# Nanobody substitutions against a bacterial NADAR family protein

The target, a NADAR family protein from bacteria: MQEVYYFQAQKFVGTPHADQIRQVKTPKDAARMGRERSRPLRPDWEQVKDDIMRKAVLRKFETHADIREELLSTGDELIVENAPGDYYWGCGADGSGKNMLGQILVEVREIVRLSNQQ

The starting nanobody, numbered sequentially along the chain: EVQLVESGGGLVQAGGSLRLSCAASGRTNNIALIGWFRQAPGKERTFVARIGWRTGSTYYADSVKGRFTISRDNAKNTVYLQMNSLKPEDTAIYYCAALPVTSLDLEYSYWGQGTQVTVSS

A model of the two together, with the target as the first chain:
């Protein structure tokens, strides 16, 4: 299962909407369904969302060796998600966003680096 | 944001060669992969080749192996597709695309405008 489907479905875990998200044909449709405001999020979403994102990101780099090597080749550089409309996961239009996805990528880079030393 | 501009397309006879360029600008340190794709008239866009932005690791579609070579010049933020032994079936609009390090869905998020390659017999 692609990591976008996992992330978006986790917002609605235990409901039919989560199952529907896992079954759509494209990651874009999964993301659209994950943004539907008429459906309540899991009650603890704000407490778990960073861990769920971290798991999705880690699985991506554990699964895809060529992209894993590109991540490691960033060395110790900051990683920035340039999402103009997203001030939590990205930097937003003016660069003031929290860049939490970029921060998680830096954490995952170190996890993967240590794993590769085995 | 990453911006991509293709160039180098044109008309060439079968058996000839062309070299396509893909110039990247903007936040290019966020790129993980650059890929070339092509779309023949009335067909879906298909994969041609990709290169790792930092590693230089390459991968090719079977239909172009041995004829096409993807490479990069880091000093110029430019990726090239050297196309040799061209065939009429290589006729298409060629697009370059970038997959950022931050991509969770492993889909190419930034696309160029395309450059036409026409191979006459």
């Amino acid at each position: 299962m692609q990591e976008v489907y996992y992330f978006q479905a986790q917002k609605f875990v235990g409901t039919p909407h989560a199952d529907q998200i896992r079954q759509v044909k494209t990651p874009k449709d999964a993301a659209r369904m994950g943004r539907e405001r008429s459906r309540p999020l899991r009650p603890d979403w704000e407490q778990v969302k960073d861990d769920i994102m971290r798991k999705a990101v880690l699985r991506k780099f554990e699964t895809h060796a060529d992209i894993r090597e590109e991540l490691l080749s960033t060395g110790d550089e900051l990683i920035v998600e340039n999402a103009p409309g997203d001030y939590y996961w990205g930097c937003g239009a003016d660069g003031s966003g929290k860049n939490m996805l970029g921060q998680i990528l830096v954490e995952v880079r170190e996890i993967v680096r240590l794993s590769n030393q085995q | 944001e990453v911006q991509l501009v293709e160039s180098g397309g044109g008309l060439v006879q079968a058996g000839g060669s062309l070299r396509l360029s893909c110039a990247a600008s903007g936040r290019t340190n966020n790129i993980a992969l650059i890929g070339w794709f092509r779309q023949a008239p009335g067909k879906e866009r298909t994969f041609v080749a990709r290169i790792g932005w930092r590693t230089g690791s390459t991968y090719y579609a079977d239909s172009v192996k041995g004829r096409f070579t993807i490479s990069r010049d880091n000093a110029k933020n430019t990726v090239y597709l050297q196309m040799n032994s061209l065939k009429p079936e290589d006729t298409a609009i060629y697009y370059c695309a970038a997959l950022p390090v931050t991509s969770l869905d492993l889909e190419y998020s930034y696309w160029g405008q395309g450059t036409q390659v026409t191979v006459s017999s």

All structures and binding outcomes here were predicted by computation, not measured.

## 1. L33F

Taken on its own, L33F appeared to favor predicted binding. In CDR1, the leucine had rested against the target's helical I67, whereas the ring also reached D66 and E70. Binder A32 picked up target I67, and binder V101 picked up target L71. A better-seated interface may explain the gain, though the ring's own contacts need not have been the cause. This design became the template, the best so far and the base for further substitutions.

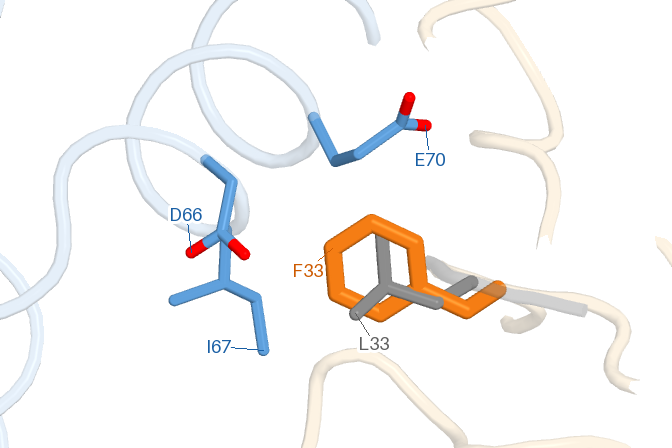
L33F beside target D66, I67 and E70, with the old side chain gray, the new one orange and target residues blue. These views use one predicted model apiece and draw its polar contacts as dashes; the discussion ignores those that don't recur across predictions.

## 2. S103L

Benchmarked against the template, S103L ranked lower for predicted binding. The backbone of this CDR3 serine had hydrogen-bonded to target K60, which the leucine only grazed. Binder L106 also lost K60, although binder L104 gained target F7. The bulkier side chain probably shifted the loop off its anchor, and it was not kept.

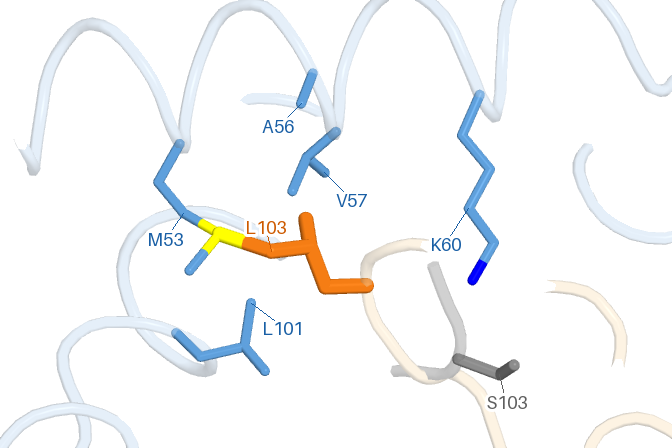
S103L near target M53, A56, V57 and K60, with the old binder laid onto the new pose.

## 3. V101R

Engineered into the template, V101R sharply loosened predicted binding, and the complex could no longer be modelled reliably. This CDR3 valine had lain against target F61 and L71 while its backbone bonded to K60. Burying a long, charged side chain among those hydrophobic residues was presumably too costly. The valine stayed.

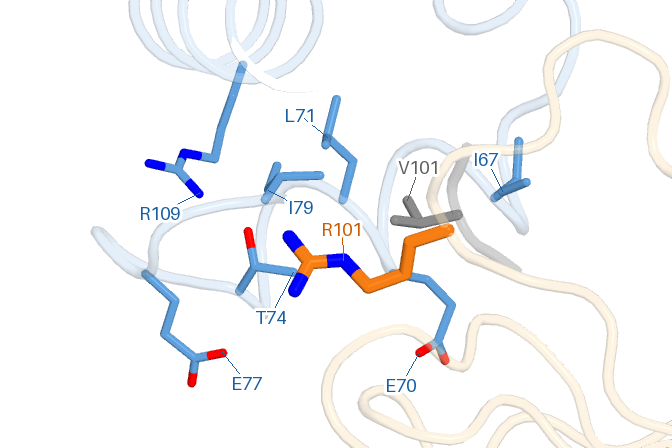
V101R near target I67, E70, L71 and T74, with the variant laid onto the earlier design's pose.

## 4. V101L

For V101L, the predicted call was better. Leucine kept the backbone bond to target K60 and the contact with L71, trading F61 for E70. Next door, binder T102 gained a contact with the target's own L101. A slightly longer aliphatic side chain seemed to fill the site more snugly, and this design became the template.

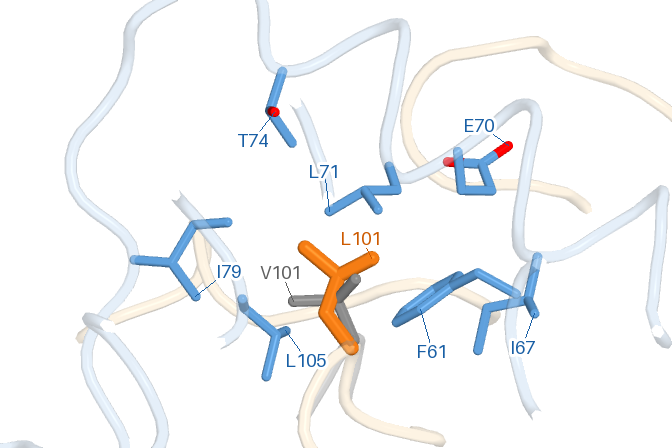
V101L among target F61, I67, E70 and L71.

## 5. G52L

By itself, G52L appeared to strongly disfavor predicted binding, leaving no dependable pose. The CDR2 glycine had only skimmed target E70, but binder residues 53 to 55 all hydrogen-bonded to that glutamate. There was probably no room for a leucine so close to this network, and it was discarded.

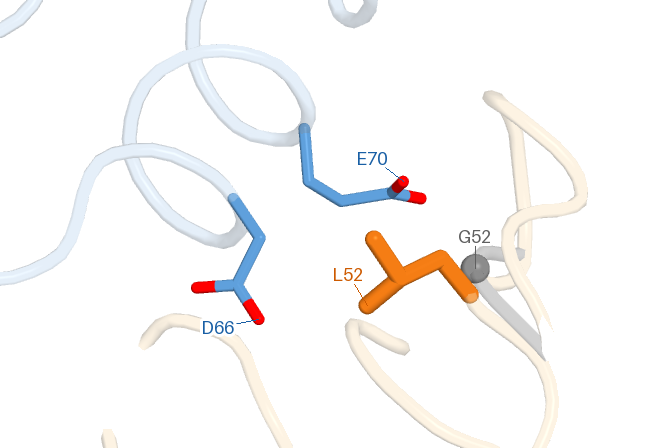
G52L beside target D66 and E70.

## 6. R27D

Against the template, R27D ranked about equally for predicted binding. Both side chains at this CDR1 position leaned on N82 in a target loop, while binder N30 switched its hydrogen bond from the target's V80 backbone to E81. Tolerance of a charge reversal suggested that charge mattered little here. The template kept its arginine.

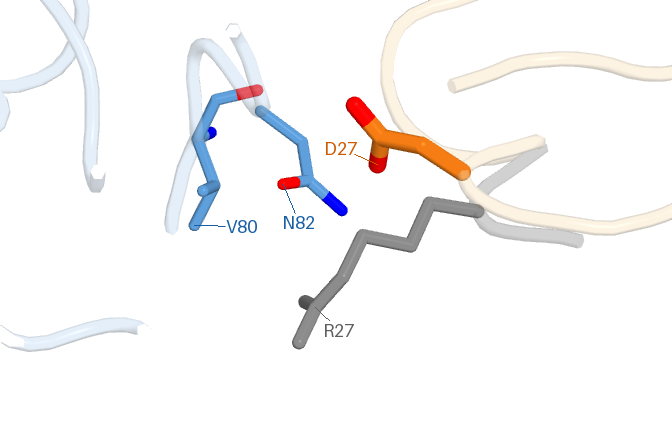
R27D beside target V80 and N82.

## 7. A32K+R50K+T102N+L104F

Built into the template, A32K+R50K+T102N+L104F greatly weakened predicted binding, and no trustworthy pose emerged. A32 had touched target I67 and E70, R50 had formed a salt bridge with D66, and T102 had hydrogen-bonded to E81. L104 had nestled among target helix residues including V4, F7, A56 and V57. With every CDR altered, no single substitution could be blamed, and none was kept.

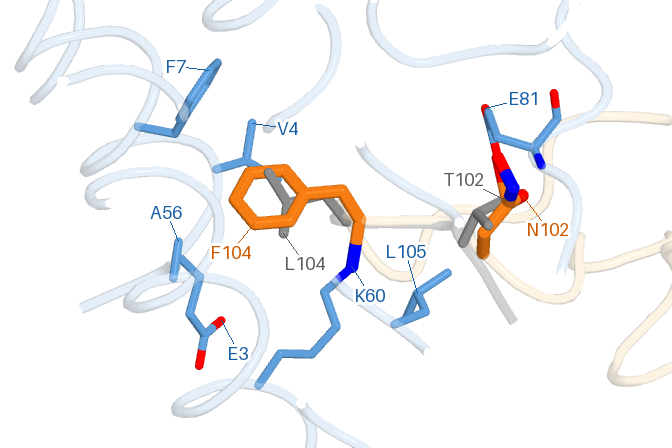
L104F and T102N near target V4, F7, A56, E81 and L105.

## 8. A32L+L99F+L101P+D105V

The predicted call on A32L+L99F+L101P+D105V was far worse, with the nanobody's placement uncertain. Larger residues replaced A32 and L99, both next to target I67, and valine replaced the aspartate that had touched target V4. Proline at 101 may have distorted the backbone that bonded to target K60, but the effects could not be separated. The template stood.

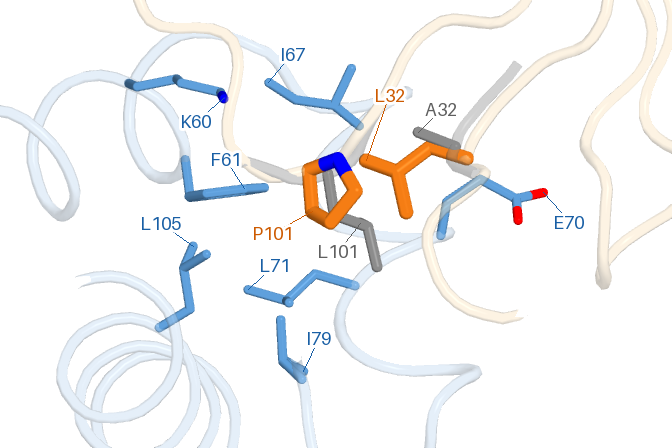
L101P and A32L near target K60, F61, I67, E70 and L71.

## 9. A32P+L101S+L106S+E107T

Taken together, A32P+L101S+L106S+E107T appeared to heavily disfavor predicted binding and gave no credible complex. Serines replaced the leucines that had met target E70 and L71 (from position 101) and K60 and H64 (from 106). Lost hydrophobic surface was one plausible cause, and proline in CDR1 another; E107 had only brushed target P27 and K28. The set was dropped.

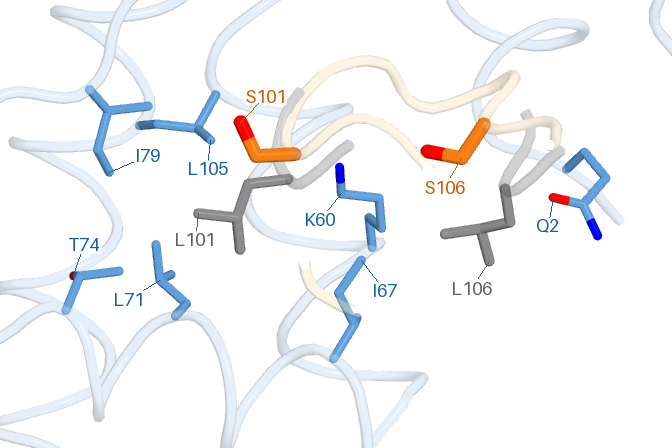
L101S and L106S near target Q2, K60, I67 and L71, with the variant laid onto the earlier design's pose.

## 10. L101Y

Compared with the template, L101Y ranked lower for predicted binding. Tyrosine retained the leucine's contacts, added target F61 and T74, and hydrogen-bonded to the E70 backbone. However, binder A32 lost target E70, T102 lost target L105, and L104 lost target E3. The ring apparently overfilled the site at its neighbors' expense, so leucine remained.

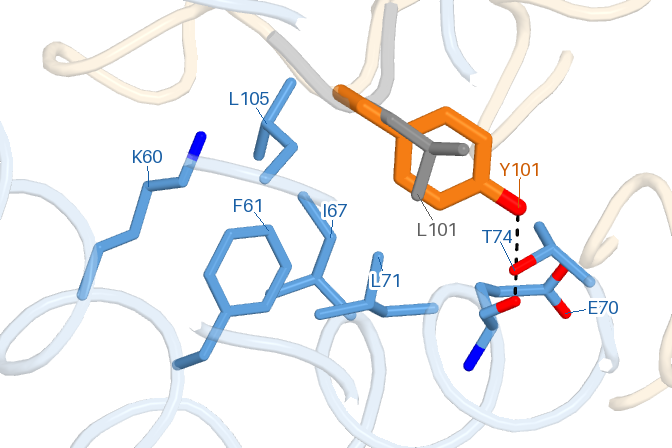
L101Y among target K60, F61, E70, L71 and T74.

## 11. R27L

Introduced into the template, R27L roughly preserved predicted binding. Leucine lay against target N82 as arginine had, and binder L104 exchanged target E3 for M53. With positive, negative and hydrophobic residues faring alike, position 27 looked permissive. The template was unchanged.

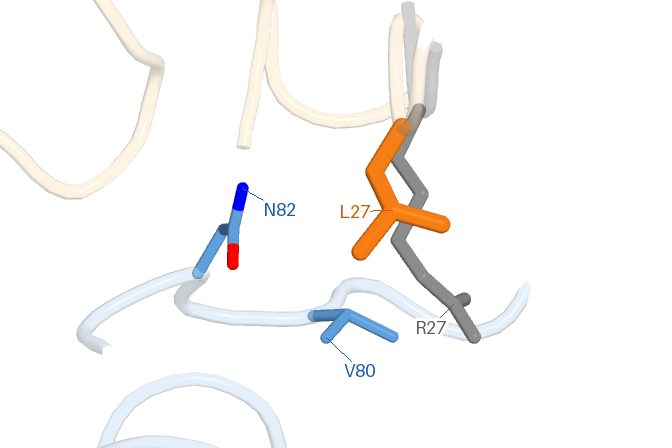
R27L beside target V80 and N82.

## 12. L99F

For L99F, the predicted call was worse. The ring made fuller contact with target I67 than this CDR3 leucine had. Binder L104 gained target M53 and a main-chain hydrogen bond with V4, and binder L106 reached target Q2. These gains did not explain the decline, and the substitution was left behind.

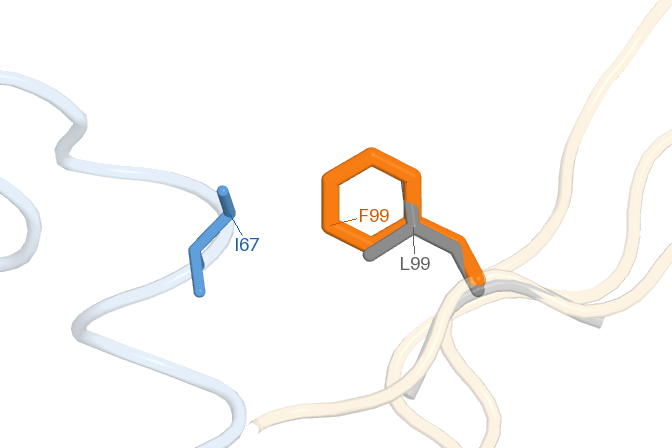
L99F beside target I67.

## 13. F33N

On its own, F33N appeared about neutral for predicted binding. Asparagine gave up the ring's contacts with target D66 and E70 and scarcely reached I67, while binder A32 lost I67 and E70. The ring's packing was therefore apparently dispensable, and contacts alone could not explain why phenylalanine had beaten leucine. F33 stayed in the template.

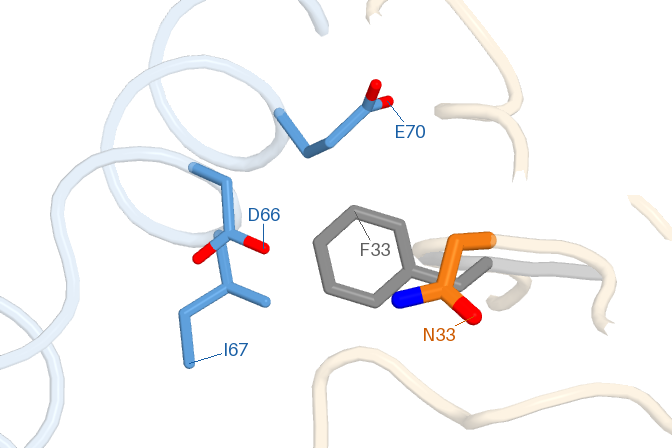
F33N beside target D66, I67 and E70.

## 14. A32I

Benchmarked against the template, A32I ranked far lower for predicted binding. Isoleucine touched the same target residues as alanine, I67 and E70. Yet binder L101 moved from target E70 toward F61 and I79, and binder L104 lost target E3. These modest shifts hardly accounted for so large a drop, though a branched side chain may have crowded the helix. Alanine was retained.

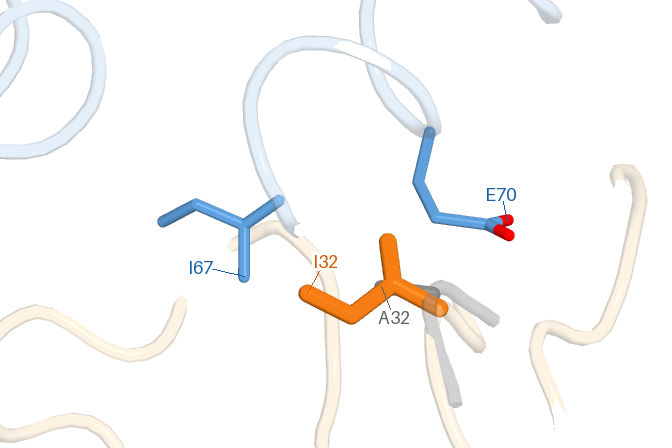
A32I beside target I67 and E70.

## 15. G52S

Placed in the template, G52S loosened predicted binding. Serine pressed against target E70, while binder F33 and T55 lost their packing with it. Together with the larger penalty for leucine, this suggested that even a small side chain intruded on the glutamate's space. Glycine stayed.

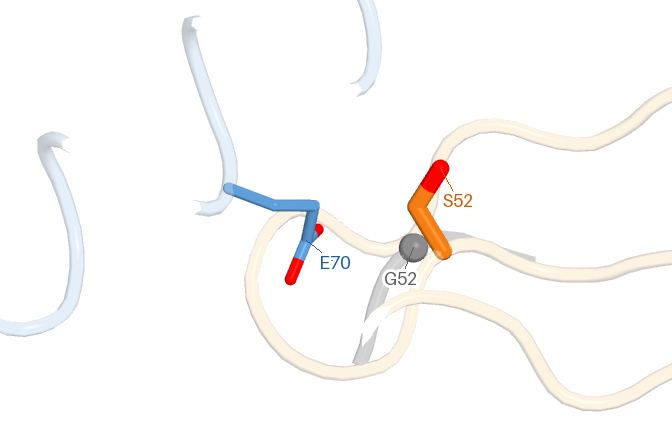
G52S beside target E70.

## 16. R54F+S103R+D105R+Y110I

The predicted call on R54F+S103R+D105R+Y110I was far worse, and the pose was unreliable. In CDR2, R54 had lain along target S73 and T74 and formed a salt bridge with E77, which phenylalanine could not do. Arginine at 103 may have been repelled by target K60. D105 had touched target V4, and Y110 had only grazed N82. No cause was isolated, and the template held.

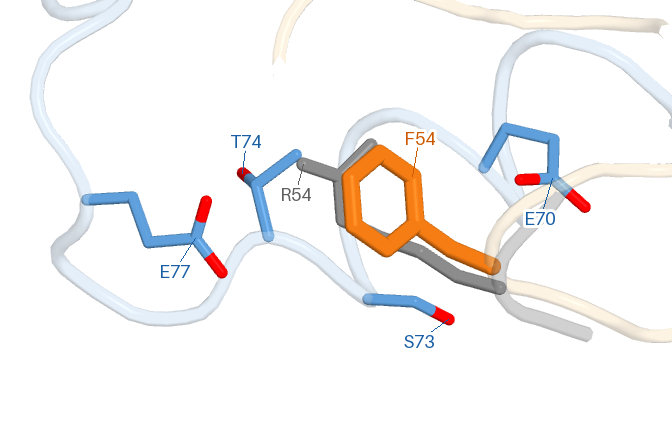
R54F near target E70, S73, T74 and E77, with the variant laid onto the earlier design's pose.

## 17. F33Y+P100R+S103P+L106D

As a group, F33Y+P100R+S103P+L106D appeared to favor predicted binding. Y33 kept target I67 and hydrogen-bonded to its backbone, giving up D66 and E70. Where P100 had merely brushed I67, R100 formed a salt bridge with target E81. P103 preserved the backbone bond to target K60, presumably through its carbonyl, and D106 left K60 and H64 for M1.

Elsewhere, binder L101 gained target F61, L104 gained M53, and A32 lost E70. The new polar bonds and a stiffer loop at 103 could all have helped, but no substitution could be credited alone. The whole set was carried forward.

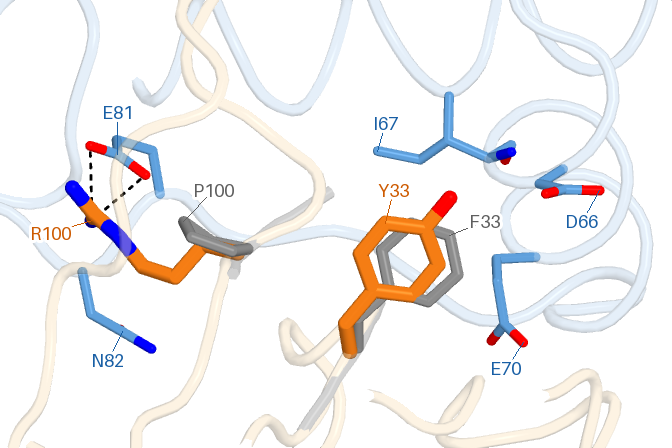
F33Y and P100R near target D66, I67, E70, E81 and N82.

## The resulting nanobody

Design 17 was the best overall, carrying L33Y+P100R+V101L+S103P+L106D relative to the start. Its predicted binding was far better than the starting nanobody's, and its interface was modelled with confidence.

Its sequence: EVQLVESGGGLVQAGGSLRLSCAASGRTNNIAYIGWFRQAPGKERTFVARIGWRTGSTYYADSVKGRFTISRDNAKNTVYLQMNSLKPEDTAIYYCAALRLTPLDDEYSYWGQGTQVTVSS

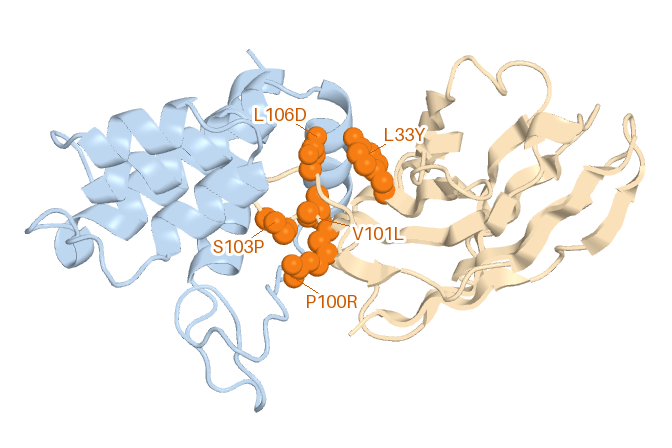
The whole final complex, with the target pale blue, the binder pale orange and side chains that differ from the start as orange spheres.

## What this target wants from a binder

The predictions favored a hydrophobic CDR3 core, anchored to target K60 by the backbone at binder positions 101 and 103. Position 101 did best with a medium aliphatic side chain, leucine, against target F61 and L71. Serine or proline at 103 kept the anchor, and binder L104 covered the target patch around V4, F7, M53 and V57.

Around that core, the best model met the target's acidic residues with polar partners: binder R50 with D66, R54 with E77, T55 with E70, and R100 and T102 with E81. These pairings, like L104, were never tested singly. Position 33 accepted phenylalanine, asparagine or, in combination, tyrosine, and position 27 tolerated both replacements tried.

Beside the target helix bearing I67 and E70, the predictions favored staying small, with alanine at binder position 32 and glycine at 52. They argued against added bulk there, phenylalanine at 99, arginine or tyrosine at 101, and leucine at 103, even where a larger side chain made more contact.